Designing a minibinder against an ABM domain-containing protein

The target was an ABM domain-containing protein from an unclassified Curtobacterium.

Target sequence: MTELIVVVATLRPKQGSAEALSALVEQYVPVGQQDEGNLRYALHEAGEGILVMLEQWRDQQALEAHGANPAFTEFSTAAKDLLDGPLEVKVLRPRPLGDTAKGAL

Starting binder sequence: SAKERLERAARVLEKMAKEGKLKEAASIQKAVLLANIKDPELRKKVAEGYEKAEKGDKKSLEKQFKKGSELLKELIKAQ

The predicted pose of the binder on its target:
């Protein structure tokens, strides 16, 4: 049995770049959602122009294919000039507990 | 909507160009266009145009940015 993969990706804009970063990310969201094995690709705001993507992938292979997709490469290249530091990525394994609706993604 | 997202991108890119951030604006414009063009031959032509402009002078980049802006307007109308 493969385990679902959860990703938290944080995008911190350079000073003055928040609007451009938001516009770029908005364009990419539907593209990322079409990647095989994507179960969730949800954009969030964390204040001060910081964006957080909450993702769920069917398995590790799906996540790796997403990272290798040329569409993601074009997005990440354009985003690099707008980010204050690297794209911050945490790859998580769910630890389901209690009520499935509340304790698992 | 797709149309609203493209309109927002267009406004941001024009603002960036007016602020003297043409290189950055062109890079983002390229990514936006390539994400939204379905026809492989058009995608290839567009990508080649940006690659050539990136190696050229400021006037070459300005010309490509103008071409990209017109194409983005056409994509918006097609929504």
């Amino acid at each position: 049995m493969t385990e679902l993969i959860v990703v938290v990706a944080t995008l911190r804009p350079k000073q003055g770049s928040a609007e451009a970063l938001s516009a770029l990310v908005e364009q990419y969201v539907p593209v990322g959602q079409q990647d095989e094995g994507n179960l969730r690709y949800a954009l969030h705001e964390a204040g001060e122009g910081i964006l957080v993507m909450l993702e769920q992938w069917r398995d590790q292979q799906a996540l790796e294919a997403h990272g290798a997709n040329p569409a993601f490469t074009e997005f990440s290249t354009a985003a690099k000039d707008l980010l204050d530091g690297p794209l911050e990525v945490k790859v998580l394994r769910p630890r389901p507990l209690g009520d499935t609706a509340k304790g698992a993604l | 909507s797709a149309k609203e997202r493209l309109e927002r991108a267009a406004r941001v890119l024009e603002k960036m160009a007016k602020e003297g951030k043409l290189k950055e604006a062109a890079s983002i414009q390229k990514a936006v266009l390539l994400a939204n063009i379905k026809d492989p031959e058009l995608r290839k032509k567009v990508a080649e145009g940006y690659e050539k402009a990136e190696k050229g002078d400021k006037k070459s980049l300005e010309k490509q940015f103008k071409k990209g802006s017109e194409l983005l307007k056409e994509l918006i109308k097609a929504q």

Every structure and every effect on binding described here came from computational prediction, and none was measured in a laboratory.

1. The first variant made the swaps V12W/M16N in the binder's first helix. V12 had rested against the target's E19, A20 and A23, while M16 only grazed A20. Predicted affinity decreased sharply, and the starting design was kept. No reliable bound arrangement emerged. Tryptophan may have been too bulky for the spot where valine met two alanines, though the polar asparagine could also have contributed.

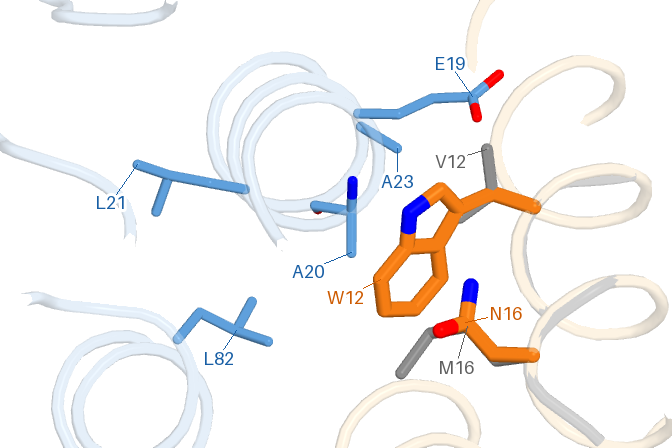
V12W/M16N overlaid on the earlier design's pose, with old side chains in gray, new ones in orange, and target residues E19, A20, L21, A23 and L82 in blue. Here and below, any dashes link polar atoms that lie close in one sampled model; the discussion ignores those that don't recur across predictions.

2. Next came K15R/Q79N. K15 had formed a salt bridge with the target's E19, and Q79, at the binder's tail, had no lasting contact. This variant ranked far better and became the best design so far. R15 kept the bridge, binder R5 gained a hydrogen bond to target Q27, and binder A31 settled against target Y28 with a backbone hydrogen bond. Arginine's longer reach may have let the binder seat more favorably, but neither swap was tested alone.

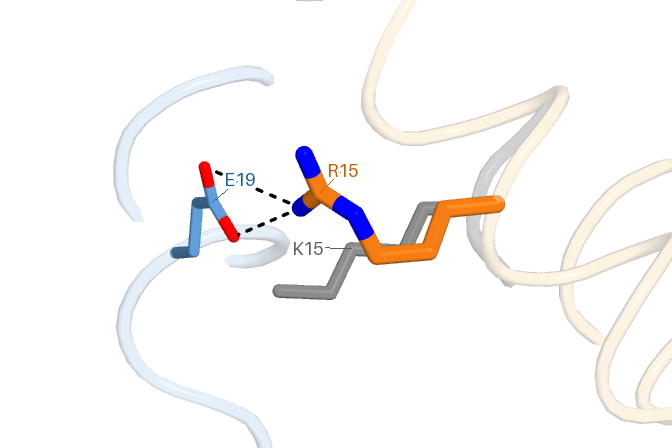
K15R beside the target's E19.

3. R5Y/A9I/A31Y/N36A changed both of the first two helices. R5 had leaned on the target's E26 and Q27, hydrogen bonding to Q27, as N36 also did. A9 had brushed target A23 and Q27, and A31 had sat against target Y28. The result ranked far worse and was dropped. The binder could not be placed with confidence, perhaps because it lost polar partners for Q27 while larger side chains crowded two alanine sites.

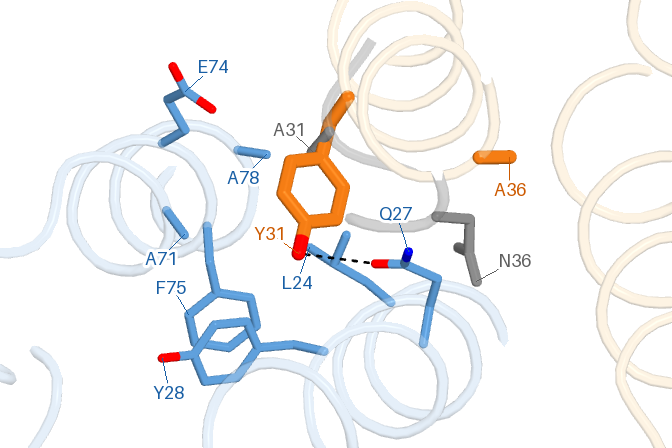
A31Y/N36A with target residues including Q27, Y28, E74 and F75.

4. In R5H/L6E/V12S/A31D, the outgoing residues had all reached the target: R5 at E26 and Q27, L6 faintly at Q27, V12 at E19 and A20, and A31 at Y28. There was a large decrease in predicted affinity, so none of the swaps was retained. With no dependable pose to inspect, one plausible reading was that the new acidic side chains suited an already acidic surface poorly, while serine gave up valine's nonpolar contact.

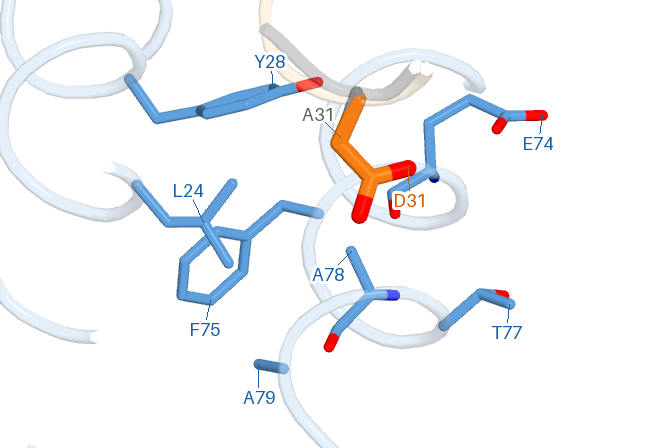
A31D superimposed on the earlier design's pose, among target residues including L24, Y28, E74 and A78.

5. The swaps V12K/I28M/K30L/A31F followed. V12 had touched the target's E19 and A20, and I28 its L24 and L82. K30 had formed a salt bridge with target E74, and A31 had met target Y28. The variant ranked far worse and was set aside. Its position on the target was uncertain. As with tyrosine earlier, a ring at binder position 31 may have held the helices apart, although any of the other swaps could have mattered.

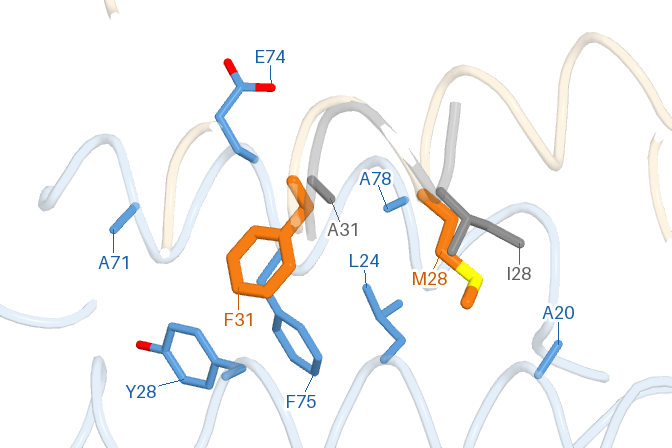
I28M/A31F with target residues including A20, L24, Y28 and F75.

6. A9I/R15F was confined to the first helix, where A9 had lightly touched the target's A23 and Q27, and R15 had paired with its E19. Predicted affinity decreased steeply, leaving the best design so far unchanged. I9 packed against target A23, but F15 found no steady partner. Binder R8 picked up target E19 and S22, while R5 lost its hydrogen bonds to target Q27 and V12 lost touch with E19. Added bulk and a missing charge may together have shifted the helix.

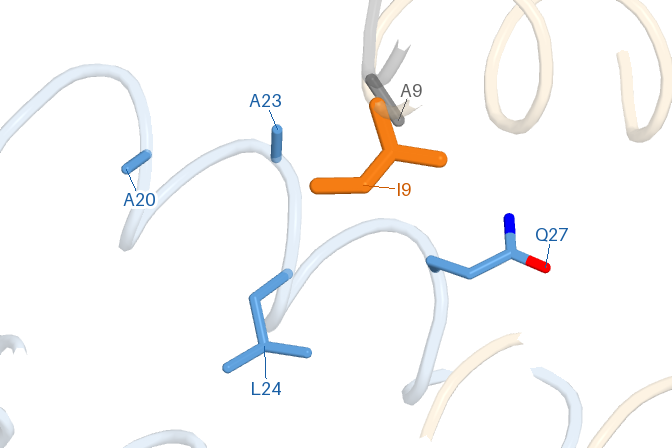
A9I with the target's A20, A23, L24 and Q27.

7. Another variant combined L6I/I28Y/K30L/E70A. L6 had skimmed the target's Q27, I28 had nestled against its L24 and L82, and K30 had paired with its E74. Binder E70 had no regular contact. The combination ranked far worse and was discarded. No trustworthy complex was predicted. A large, hydroxyl-bearing tyrosine may have fitted poorly against the two target leucines, but its effect could not be separated from the rest.

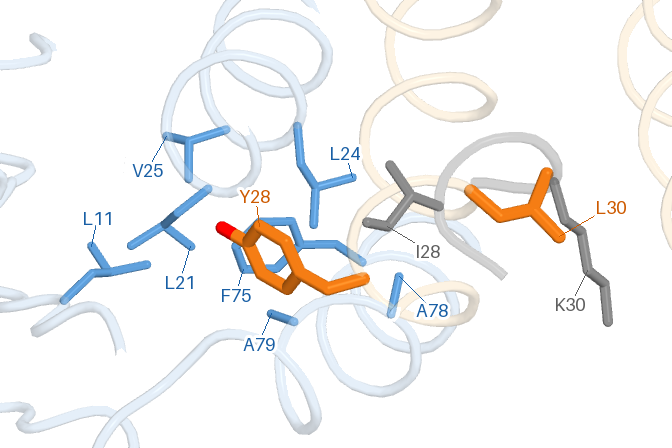
I28Y/K30L placed on the earlier design's pose, with target residues including L21, L24, F75 and A78.

8. R15E/K21E/K52E/F65M reversed three positive charges and replaced a phenylalanine in the fourth helix. Of the old residues, only R15 had steadily engaged the target, through its bridge to E19. Predicted affinity decreased greatly, and the swaps were rejected. E15 held no lasting contact. Hydrogen bonds from binder R5 to target Q27 and from binder A31 to target Y28 disappeared, as did I28's packing against target L24. Repulsion from E19 and the generally acidic site was a likely contributor.

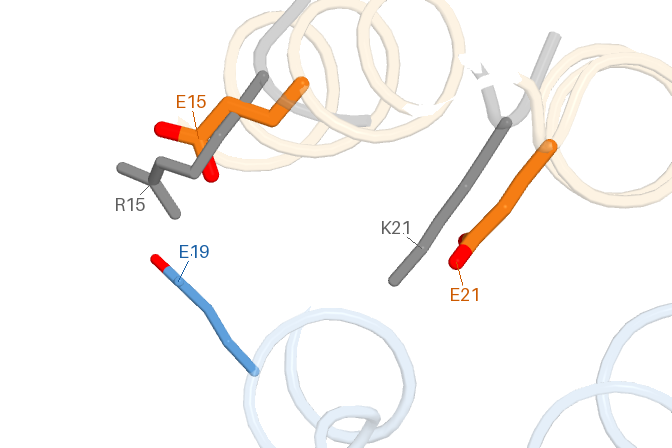
R15E/K21E, with the target's E19.

9. With L6M/A31S, the residues replaced were L6, in marginal contact with the target's Q27, and A31, which lay against its Y28 and hydrogen bonded to it through the backbone. This pair ranked far worse and was not kept. M6 still only grazed Q27, while S31 left Y28 for faint contacts with target L24, E74, F75 and A78. Binder A35 also came away from Y28, and R5 lost a hydrogen bond to Q27. The pattern suggested that even an added hydroxyl was unwelcome at position 31, though M6 may have played a part.

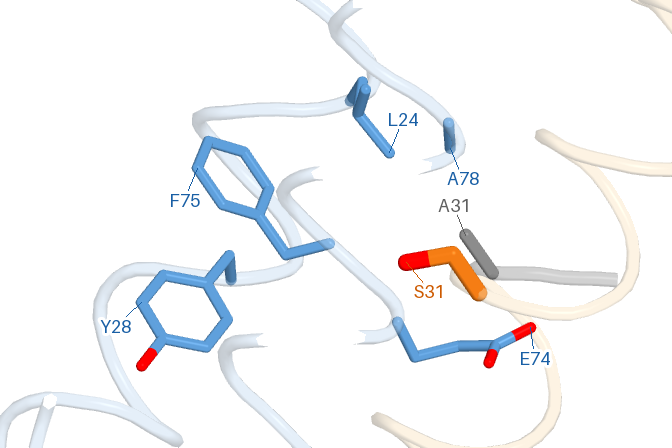
A31S among the target's L24, Y28, E74, F75 and A78.

10. Then came R5Y/L6F/V12T/V32I. R5, V32 and, more loosely, L6 had gathered around the target's Q27, with R5 also on its E26, while V12 had covered its E19 and A20. Predicted affinity decreased by a wide margin, and the best design so far stood. The prediction gave no convincing placement. Three of the swaps introduced rings or extra bulk around Q27, so crowding was possible, and threonine made position 12 more polar.

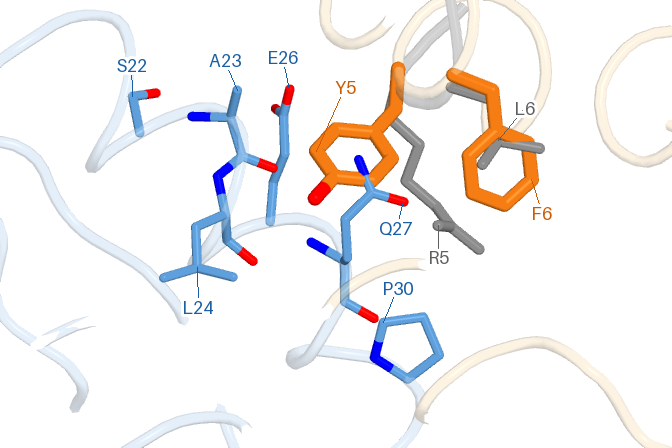
R5Y/L6F overlaid on the earlier design's pose, with target residues including A23, E26, Q27 and P30.

11. R5L/K30R exchanged two basic residues. R5 had lain along the target's E26 and Q27, hydrogen bonding to the latter, and K30 had packed and paired with its E74. The variant ranked worse and was left behind. R30 preserved the contacts with E74. L5 kept the packing on E26 and the backbone hydrogen bond to Q27, but lost arginine's other contacts with Q27. Binder A31 also parted from target Y28, and A35 from Q27, hinting that one or both swaps had disturbed the seating of the second helix.

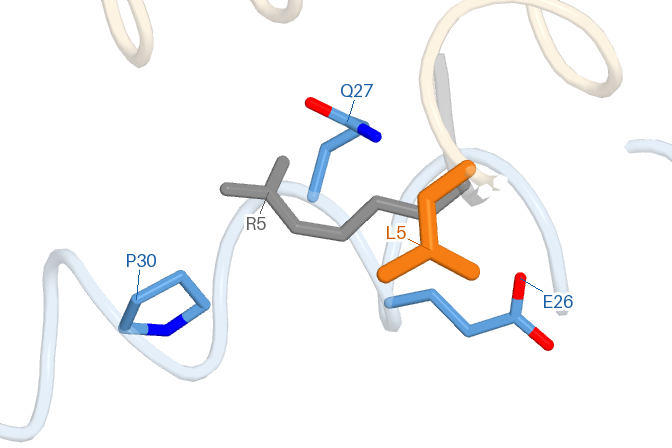
R5L with the target's E26, Q27 and P30.

12. In R8N/A9Q/V32A/L34A, the old R8 had formed a salt bridge with the target's E26, and A9 had just reached its A23 and Q27. V32 had rested on target Q27, and L34 on target E74. A large decrease in predicted affinity ruled this variant out. N8 lost the bridge and A32 scarcely reached Q27, although Q9 packed against A23 and Q27 and A34 still met E74. Binder A35 gained contact with target V31, but R5 and A31 lost their hydrogen bonds to the target. The new packing apparently did not repay those losses.

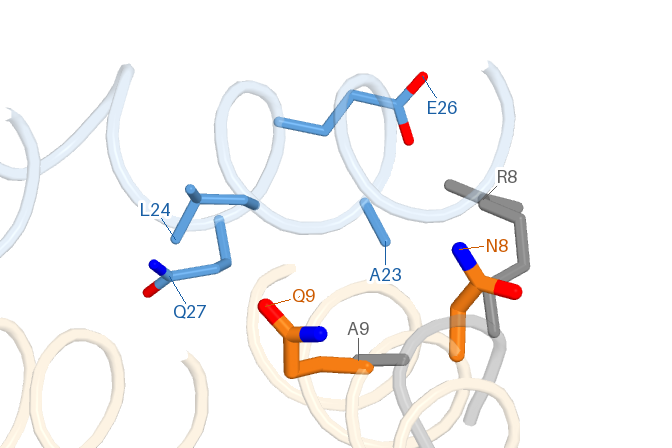
R8N/A9Q with the target's A23, L24, E26 and Q27.

13. I28V/A31G/Q64E/K73E altered the second and fourth helices. I28 had touched the target's L24 and L82, and A31 its Y28, while Q64 and K73 had no steady contact. Predicted affinity increased, and this became the best design so far. V28 kept only L82, and G31 kept the backbone hydrogen bond to Y28 without alanine's packing. Binder M16 now rested on target A20, and binder R43 took over from K30 in bridging to target E74. Smaller side chains may have allowed a closer fit, though the charge swaps could also have contributed.

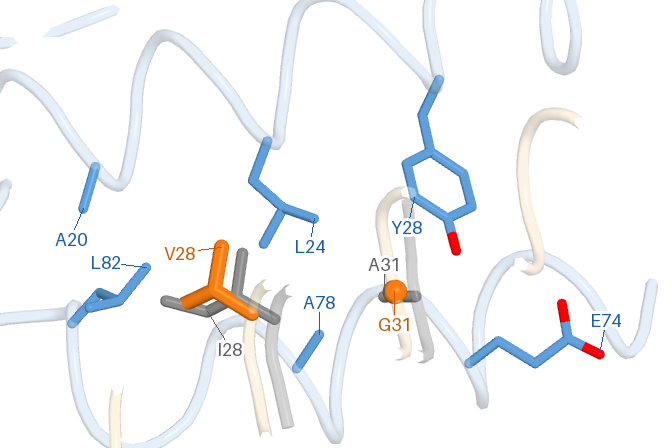
I28V/A31G with the target's A20, L24, Y28, E74, A78 and L82.

14. On that new background, A17F/L71I changed positions in the first and fourth helices, neither of which had been in steady contact with the target. The variant ranked about the same and was not adopted. F17 and I71 also stayed clear of the target, which probably explained why even a large new ring made so little difference.

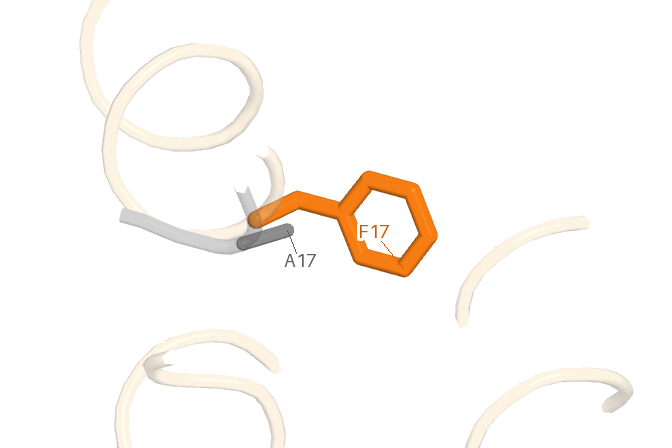
A17F, with no target residue near enough to be drawn.

15. S60A/L71I placed both swaps in the fourth helix, where neither old residue had a lasting partner on the target. Predicted affinity was essentially unchanged, and the best design so far remained. The new residues gained no contacts, consistent with modest swaps being tolerated away from the interface.

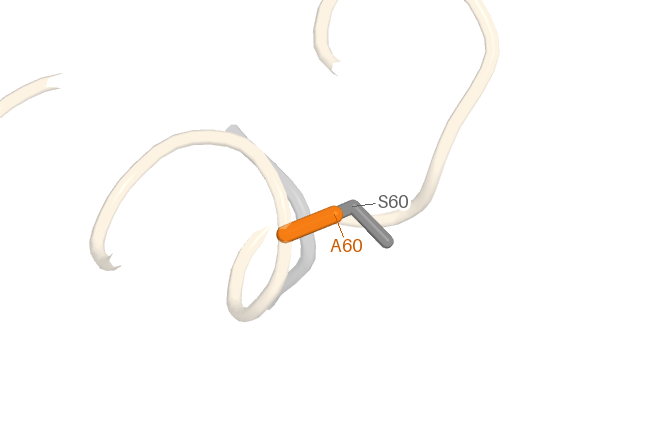
S60A, with no target residue within drawing distance.

16. A47K/L71I added a positive charge to the third helix alongside the same fourth-helix swap. Neither A47 nor L71 had regularly touched the target. This variant ranked roughly level with the best design so far and did not replace it. K47 did form a salt bridge with target E74. Because binder R43 already paired with that glutamate, a second partner may have had little to add.

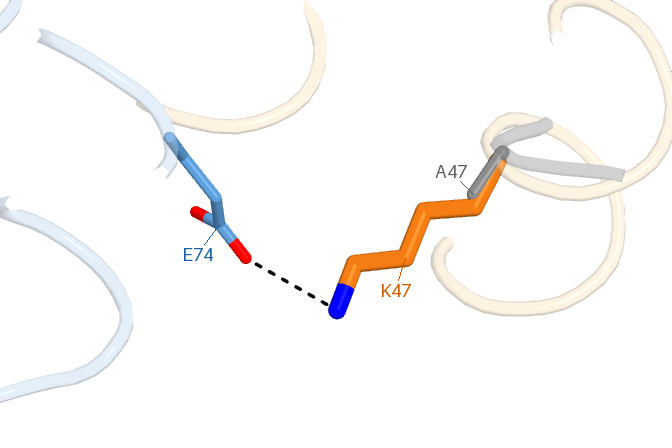
A47K beside the target's E74.

17. A17F/K30M replaced A17, which lay off the interface, and K30, which had had no steady target contact since variant 13. Predicted affinity held about even, and the swaps were not carried forward. F17 stayed away from the target, and M30 brushed its T77. Lysine's charge seemed dispensable once R43 served target E74. Binder R5 lost its packing and a hydrogen bond with target Q27, while keeping the backbone one, and the contacts did not explain why that cost so little.

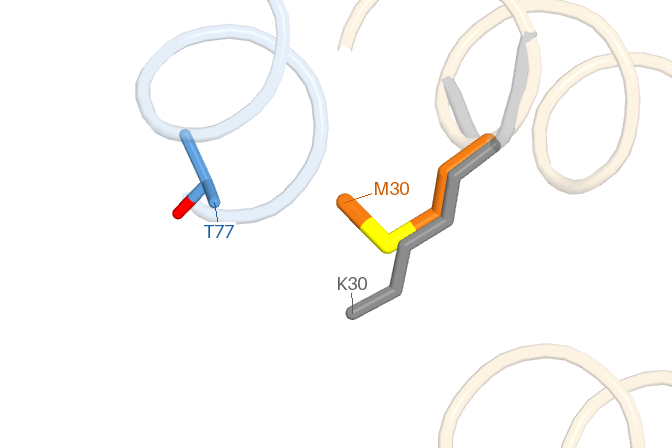
K30M beside the target's T77.

The best design overall was variant 13, which carried K15R/I28V/A31G/Q64E/K73E/Q79N relative to the start. It ranked far better than the starting design, and its interface was predicted with confidence.

Final binder sequence: SAKERLERAARVLERMAKEGKLKEAASVQKGVLLANIKDPELRKKVAEGYEKAEKGDKKSLEKEFKKGSELLEELIKAN

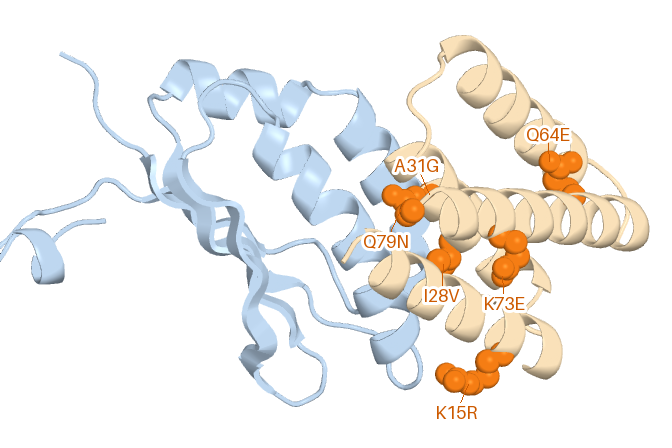
The whole final complex, with the target in pale blue, the binder in pale orange, and side chains that differ from the start as orange spheres.

What, then, did this target want from a binder? Every variant bundled several swaps, so the preferences at single positions remained inferences. The predictions favored positive side chains opposite the target's glutamates: binder R15 at E19, R8 at E26 and R43 at E74. Variants that removed the positive charge at position 8 or 15 ranked far worse, whereas an extra partner for E74 brought no evident gain.

Between those salt bridges, the predictions favored a close, mostly nonpolar fit. Binder V12 covered target E19, A20 and A23, with M16 also on A20, while V28 met target L82 and L34 lay against target E74. Target Q27 was surrounded by binder R5 and N36, which supplied hydrogen bonds, and by V32 and A35, which supplied packing. Target Y28 met binder A35 and the backbone at position 31, where glycine or alanine fared best.

The things to avoid, by these predictions, were anything larger than alanine at binder positions 9 and 31, longer or aromatic side chains at 28, bulky or polar ones at 12, and new negative charges facing the target's glutamates. Variants replacing R5 or L6 also consistently ranked worse. The favored binder kept its side chains small where the helices met and offered arginines to the acidic residues around them.